Designing a nanobody against a DUF1450 domain-containing protein from Bacillota

Target sequence: MKKIKVCKRCSNLDVDKIKIYGKELNYKVKVGCIGKCSRSCPELTDKFVGRLDKQFIICDSQEEFLKQMYELK

Starting nanobody: EVQLVESGGGLVQAGGSLRLSCAASGFTFLFSFFGWYRQAPGKQRVVVASISFINRTDYANSVKGRFTISRDNAKNTVYLQMNSLKPEDTAVYYCARYFGPVTEEDYSWGQGTQVTVSS

Predicted structure:
Amino acid sequence: MKKIKVCKRCSNLDVDKIKIYGKELNYKVKVGCIGKCSRSCPELTDKFVGRLDKQFIICDSQEEFLKQMYELK
Amino acid sequence: EVQLVESGGGLVQAGGSLRLSCAASGFTFLFSFFGWYRQAPGKQRVVVASISFINRTDYANSVKGRFTISRDNAKNTVYLQMNSLKPEDTAVYYCARYFGPVTEEDYSWGQGTQVTVSS
Repeated sequence: MKKIKVCKRCSNLDVDKIKIYGKELNYKVKVGCIGKCSRSCPELTDKFVGRLDKQFIICDSQEEFLKQMYELK
Repeated sequence: EVQLVESGGGLVQAGGSLRLSCAASGFTFLFSFFGWYRQAPGKQRVVVASISFINRTDYANSVKGRFTISRDNAKNTVYLQMNSLKPEDTAVYYCARYFGPVTEEDYSWGQGTQVTVSS
């Protein structure tokens, strides 16, 4: 089963939408610390970030992040 | 800006057919859930059919076997094929765009198209 982890504070993602999208795509969705955030890596301030399986994903928009989820299948 | 424009409504005899279209713009069509809702005079708006971005569909029991929802991602359009129409199908039909279950507050709605089924 595909896994995703997002942080409500650090990811810049709408976590409720990520849960809905993940459920439709059969992801196991977890919310919590993703190990990296804009506080420790300022270049992530404008980025949309999370973990898809074991990969830390950095996107320029939530739409791009949703694309990564969709394409991973 | 999100826009949903319904078309294809009209007056039809019982037993007839209509195909509704919903042209969508101003958002990424591929990642949206869509639904057709209807509101009869004096009643609340209720779901008729829904379709996910992976083409998973669901229907109200009153329309199963008669109505078919579909989407064309290349044309950014959602359809409702309505067959074997009955007078009780008379309503304003609305296209909706949303994420997830019907309880979401972030629904975008079209202006609606009238369907009138005469006996």

The site is a helical surface of the target, where I20, Y21, L25, L66 and Y70 lie among charged residues such as K17, E24, E63 and K67. Numbering runs sequentially along each chain, not by an antibody scheme. All structures here are computed, so every effect on binding is a prediction, not a measurement. Each design is made from, and compared with, the best so far, called the reference.

1. Binder I54, in CDR2, rests against target E24. If the budget covers only designs that improve binding, does I54T qualify? It doesn't; predicted binding is about flat, and the starting nanobody remains the reference. Threonine adds a hydrogen bond to E24, but losses elsewhere may offset it, including the hydrogen bond from binder T28 to target E63.

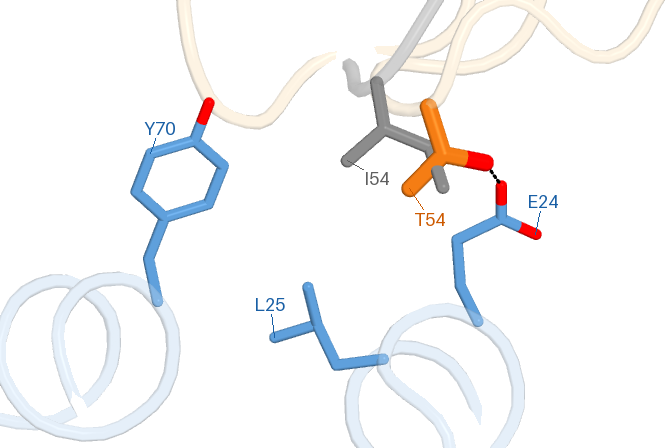
I54T beside target E24, L25 and Y70, with the old side chain gray, the new one orange and target residues blue. Dashes in these pictures mark polar contacts in a single prediction; the text follows the consensus of the predictions, so the two can differ.

2. In the binder's CDR1, T28 hydrogen-bonds to target E63 and F31 contacts target Y21, K67 and Y70; in CDR2, R56 forms a salt bridge with target E24. Do T28Y, F31Y and R56W make the association less stable? Yes, it is predicted to be less stable, and the reference stands. The new contacts cannot be modeled reliably. Tryptophan cannot keep the salt bridge, but any of the three replacements could be responsible.

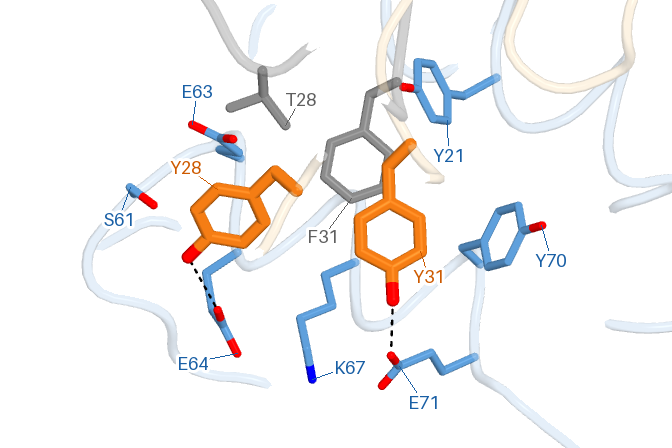
F31Y and T28Y near target Y21, E63, K67 and Y70.

3. Binder G100, in CDR3, only grazes target I20. Is G100P good or bad for binding? Neither, by prediction, so glycine stays. Proline restricts the backbone, but its placement here is too uncertain to explain the result.

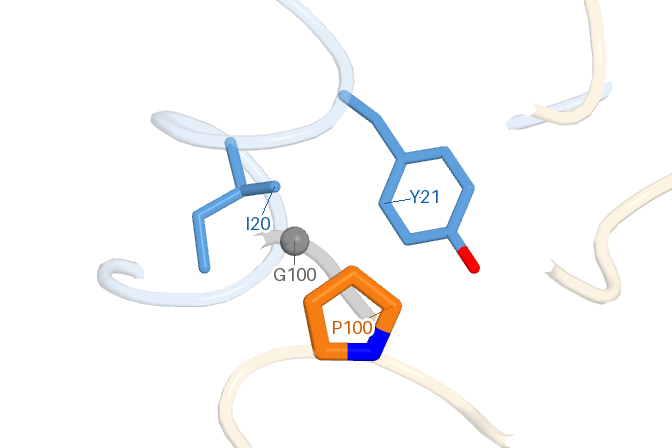
G100P beside target I20 and Y21.

4. Binder F31 lies against target Y21, K67 and Y70, and binder P101, in CDR3, against target I20. Would F31I with P101G be a step backward? No, it is a predicted step forward, and this design becomes the reference. I31 makes a backbone hydrogen bond to Y21 and nestles against target E63, L66, K67 and Y70. G101 hardly reaches I20, while binder D106 gains a salt bridge with target K17. Isoleucine may fit better than the ring, and glycine may let CDR3 shift, but their contributions cannot be separated.

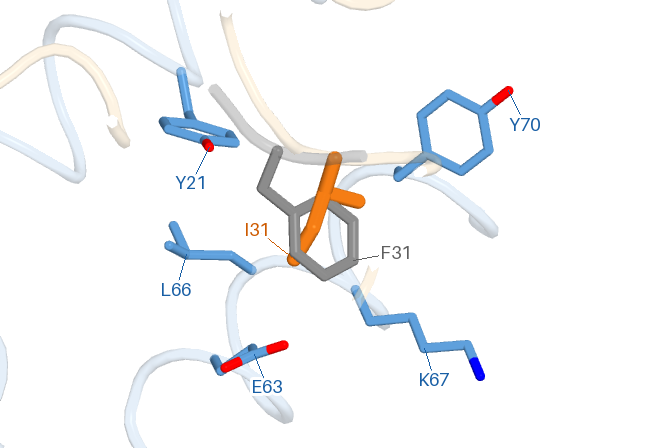
F31I among target Y21, E63, L66, K67 and Y70.

5. Binder L30, in CDR1, brushes target Y70, and binder I54 contacts target E24. Do L30R and I54D improve complementarity at the interface? No, predicted binding worsens greatly, and neither is kept. No dependable bound arrangement emerges. One plausible cause is repulsion between the new aspartate and E24.

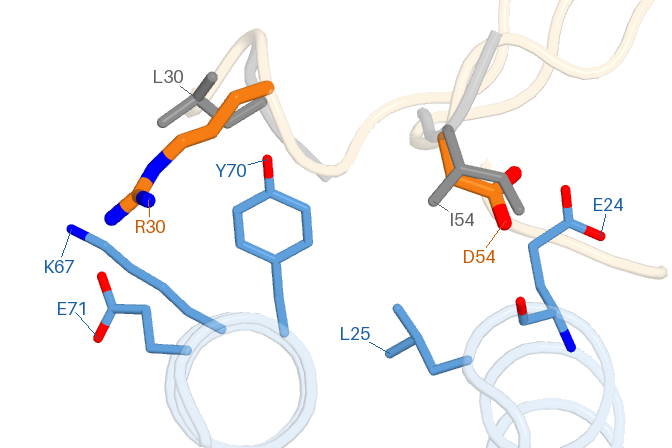
I54D and L30R, laid onto the reference's pose, near target E24, K67, Y70 and E71.

6. In the binder's CDR3, G100 grazes target I20 and Y107 has no lasting target contact. Would you keep or drop a design with G100P and Y107F? Drop it; predicted binding suffers. P100 meets target I20 and Y21, while F107 still has no steady partner. Meanwhile binder I31, F33 and F99 lose contact with target K67, I20 and K17, respectively, suggesting that the local gain unsettles the wider fit.

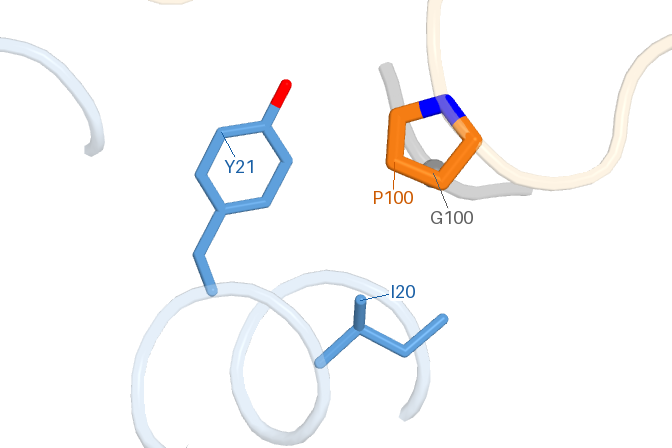
G100P with target I20 and Y21.

7. Binder S32, in CDR1, lightly touches target Y21, and binder D106, in CDR3, pairs with target K17. Does S32G with D106A earn a place in a budget reserved for improvements? It doesn't; predicted binding goes down, and the reference stands. The new geometry is uncertain. Alanine cannot form the salt bridge, a likely cost, though glycine may also loosen CDR1.

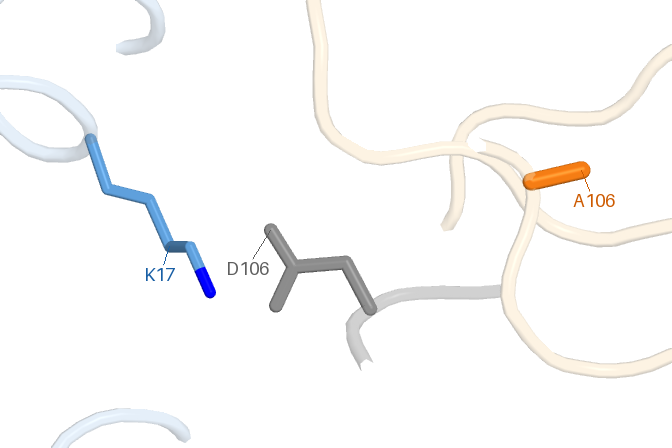
D106A, laid onto the reference's pose, beside target K17.

8. Binder L30 brushes target Y70, and I31 makes its backbone bond to target Y21 while touching E63, L66, K67 and Y70. Binder F99, in CDR3, leans on target K17 and Y21. Do L30W, I31L and F99Y destabilize the association? No, predicted stability is about the same, and the reference is unchanged. W30 reaches K67 and Y70, L31 keeps the backbone bond and contacts Y21, E63 and L66, and Y99 keeps the old partners. The contacts seem mostly to be redistributed.

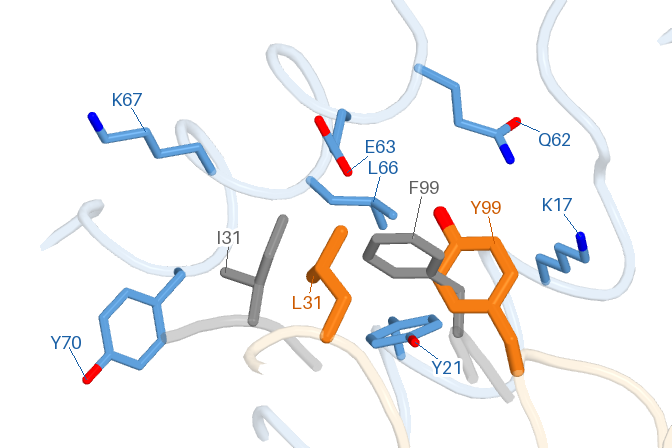
I31L and F99Y among target K17, Y21, E63, L66, K67 and Y70.

9. Binder I54 still sits against target E24, in a reference that now carries F31I and P101G. Is I54T good or bad for binding here? Good, the prediction says, and it joins the reference. Threonine preserves the contact and adds a hydrogen bond from its hydroxyl to E24. The losses seen in design 1 do not recur, which may be why the same replacement now pays.

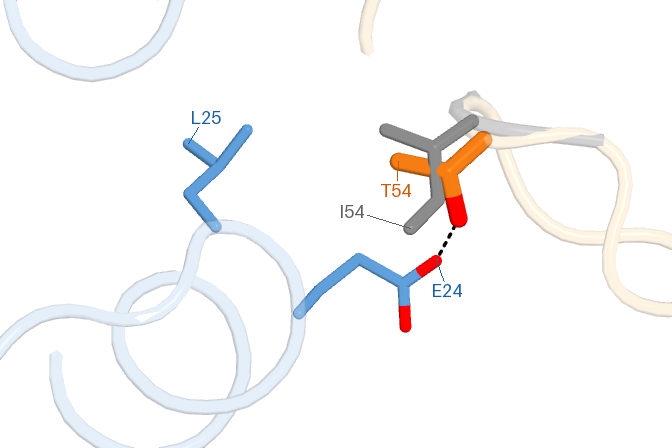
I54T beside target E24 and L25.

10. Binder F53, in CDR2, sits among target Y21, E24, L25 and Y70, and binder D106 pairs with target K17. Would F53W with D106E be a step backward? Yes, predicted binding worsens sharply, and both are discarded. The complex cannot be placed with confidence. Tryptophan may be too bulky here, or the longer glutamate may misalign the salt bridge.

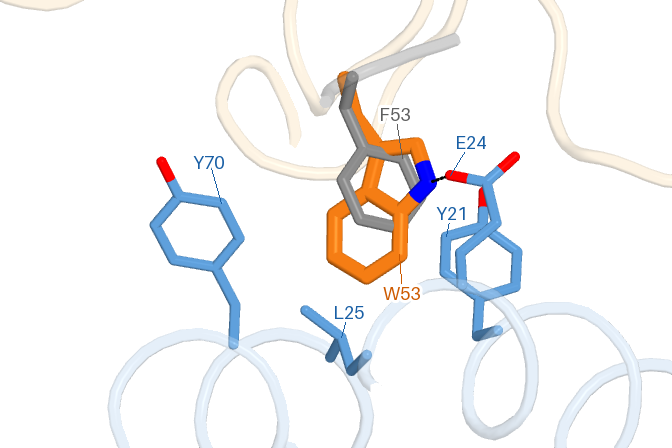
F53W among target Y21, E24, L25 and Y70.

11. In the binder's CDR3, F99 now contacts target K17, Y21 and L66, G101 skims target I20, and D106 pairs with K17. Do F99W, G101A and D106S improve complementarity? No, predicted binding worsens, so the reference holds. W99 keeps the same partners, but neither A101 nor S106 stays in contact with the target. The lost salt bridge is a likely cause, although it is not tested alone.

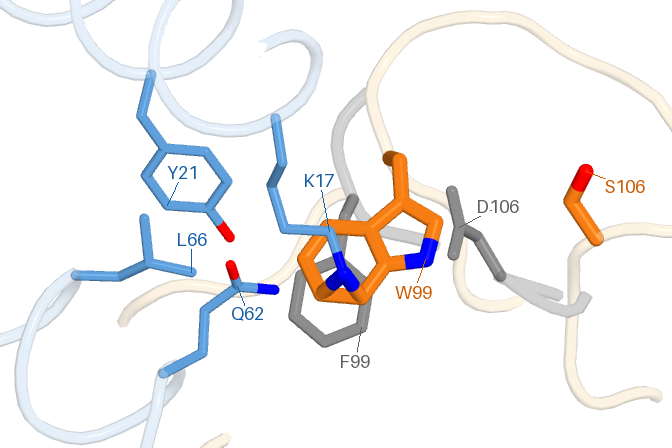
F99W and D106S near target K17, Y21, Q62 and L66.

12. In the binder's CDR1, T28 hydrogen-bonds to target E63 through backbone and side chain and touches K67, while F33 lies against target I20, Y21 and E24. Would you keep or drop T28R with F33M? Drop it; predicted binding suffers badly. No trustworthy structure shows why, but giving up threonine's short hydrogen-bonding side chain or the flat ring could each be costly.

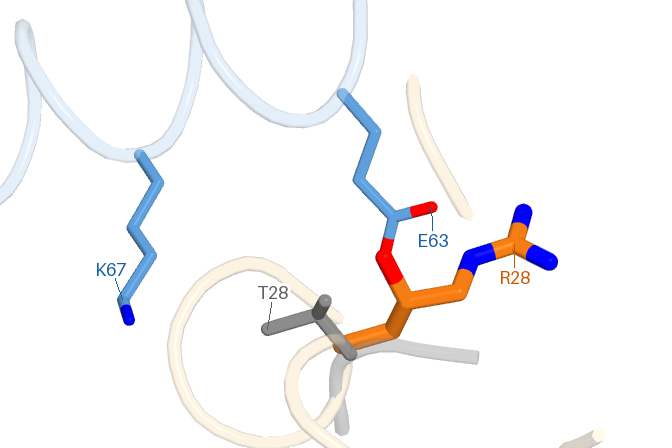
T28R beside target E63 and K67.

13. Binder L30 and S32 make glancing contact with target Y70 and Y21, respectively, and binder F53 sits among target Y21, E24, L25 and Y70. With a budget only for improvements, do L30R, S32Y and F53L qualify? They do; predicted binding goes up, and all three enter the reference. R30 lies along Y70 and forms a salt bridge with target E71, despite the like charge of target K67 nearby. Y32 reaches target E63, L53 keeps the ring's partners, and binder T54 adds a backbone hydrogen bond to E24. These gains appear to outweigh lost packing of binder T28 with E63 and binder I31 with target L66. Since R30 is tolerated here, D54 looks the likelier problem in design 5.

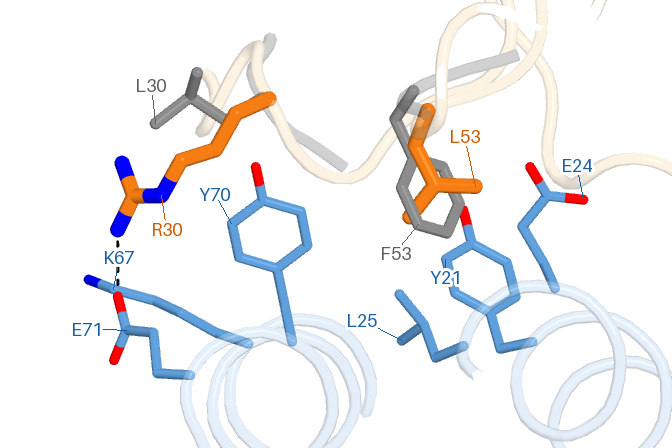
F53L and L30R among target Y21, E24, L25, K67, Y70 and E71.

14. Binder I31 makes its backbone bond to target Y21 and touches K67 and Y70, while binder F99 contacts target K17, Y21 and L66. Do I31W and F99V make the association less stable? Yes, it is predicted to be far less stable, and neither is carried forward. The new contacts are unresolved. Tryptophan may crowd its site, and valine may be too short to reach the old partners.

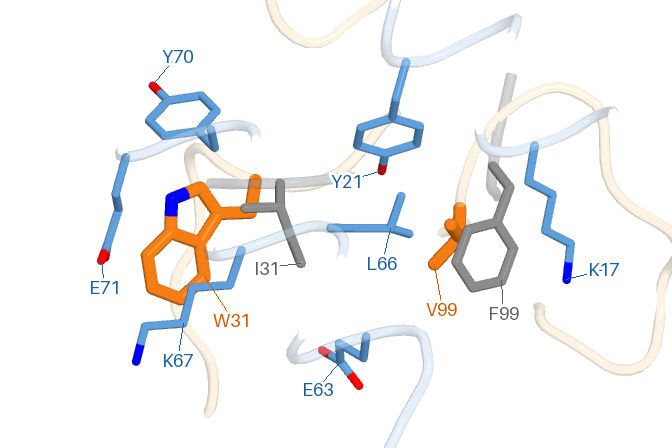
I31W and F99V near target K17, Y21, L66, K67 and Y70.

15. Binder L53 is tucked against target Y21, E24, L25 and Y70. Is L53K good or bad for binding? Very bad, by prediction, so leucine stays. No reliable pose results, but this replacement acts alone. Even with E24 nearby, the largely nonpolar surroundings probably disfavor a charged side chain.

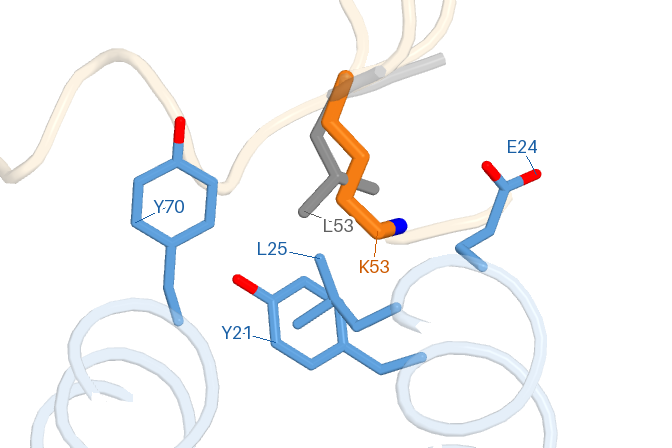
L53K among target Y21, E24, L25 and Y70.

16. Binder F27, in CDR1, just reaches target E63, and binder F99 contacts target K17, Y21 and L66. Would F27K with F99E be a step backward? No, predicted binding more or less stands still, and the reference stays. K27 has no lasting target contact. E99 keeps the ring's partners and adds a salt bridge with K17 and a hydrogen bond to target Q62, while binder D106 loses its close packing against K17. The new polar bonds may only repay what is given up.

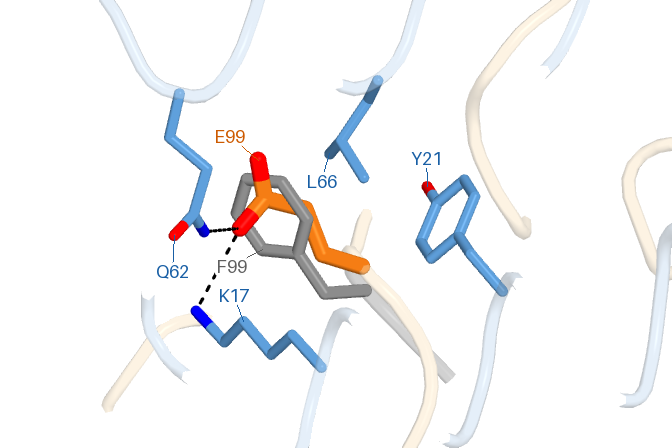
F99E beside target K17, Y21, Q62 and L66.

The best overall is design 13, carrying L30R, F31I, S32Y, F53L, I54T and P101G. It is predicted to bind far better than the start, with moderate confidence in its modeled interface.

Final nanobody: EVQLVESGGGLVQAGGSLRLSCAASGFTFRIYFFGWYRQAPGKQRVVVASISLTNRTDYANSVKGRFTISRDNAKNTVYLQMNSLKPEDTAVYYCARYFGGVTEEDYSWGQGTQVTVSS

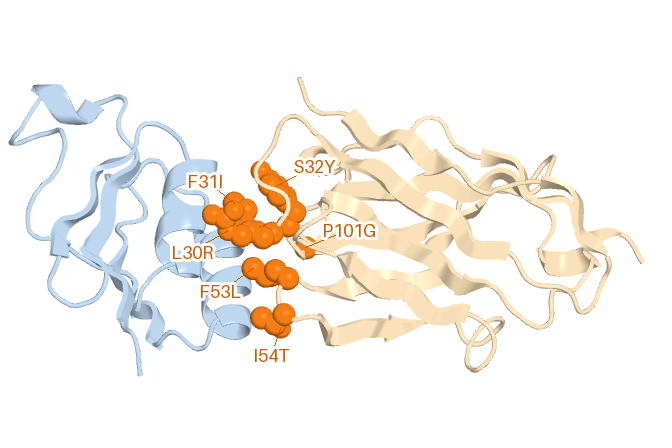
The whole final complex, with the target pale blue, the binder pale orange and side chains that differ from the start as orange spheres.

The predictions favor a binder that covers the target's nonpolar patch with side chains of moderate size: isoleucine at binder position 31, with its backbone bond to target Y21, leucine at 53 and phenylalanine at 33. Binder position 99 seems to need reach toward target K17, Y21 and L66 more than it needs a ring.

Around that patch, they favor polar partners for the target's charges. Binder S52, T54 and R56 engage target E24, binder T28 and Y32 meet target E63, binder R30 pairs with target E71, and binder D106 with target K17.

The clearest thing to avoid is lysine at binder position 53. Designs with tryptophan at 31 or 53, aspartate at 54, valine at 99, or any tested replacement of T28, F33, R56 or D106 are also predicted to bind worse, though each of those replacements comes with others that may share the blame.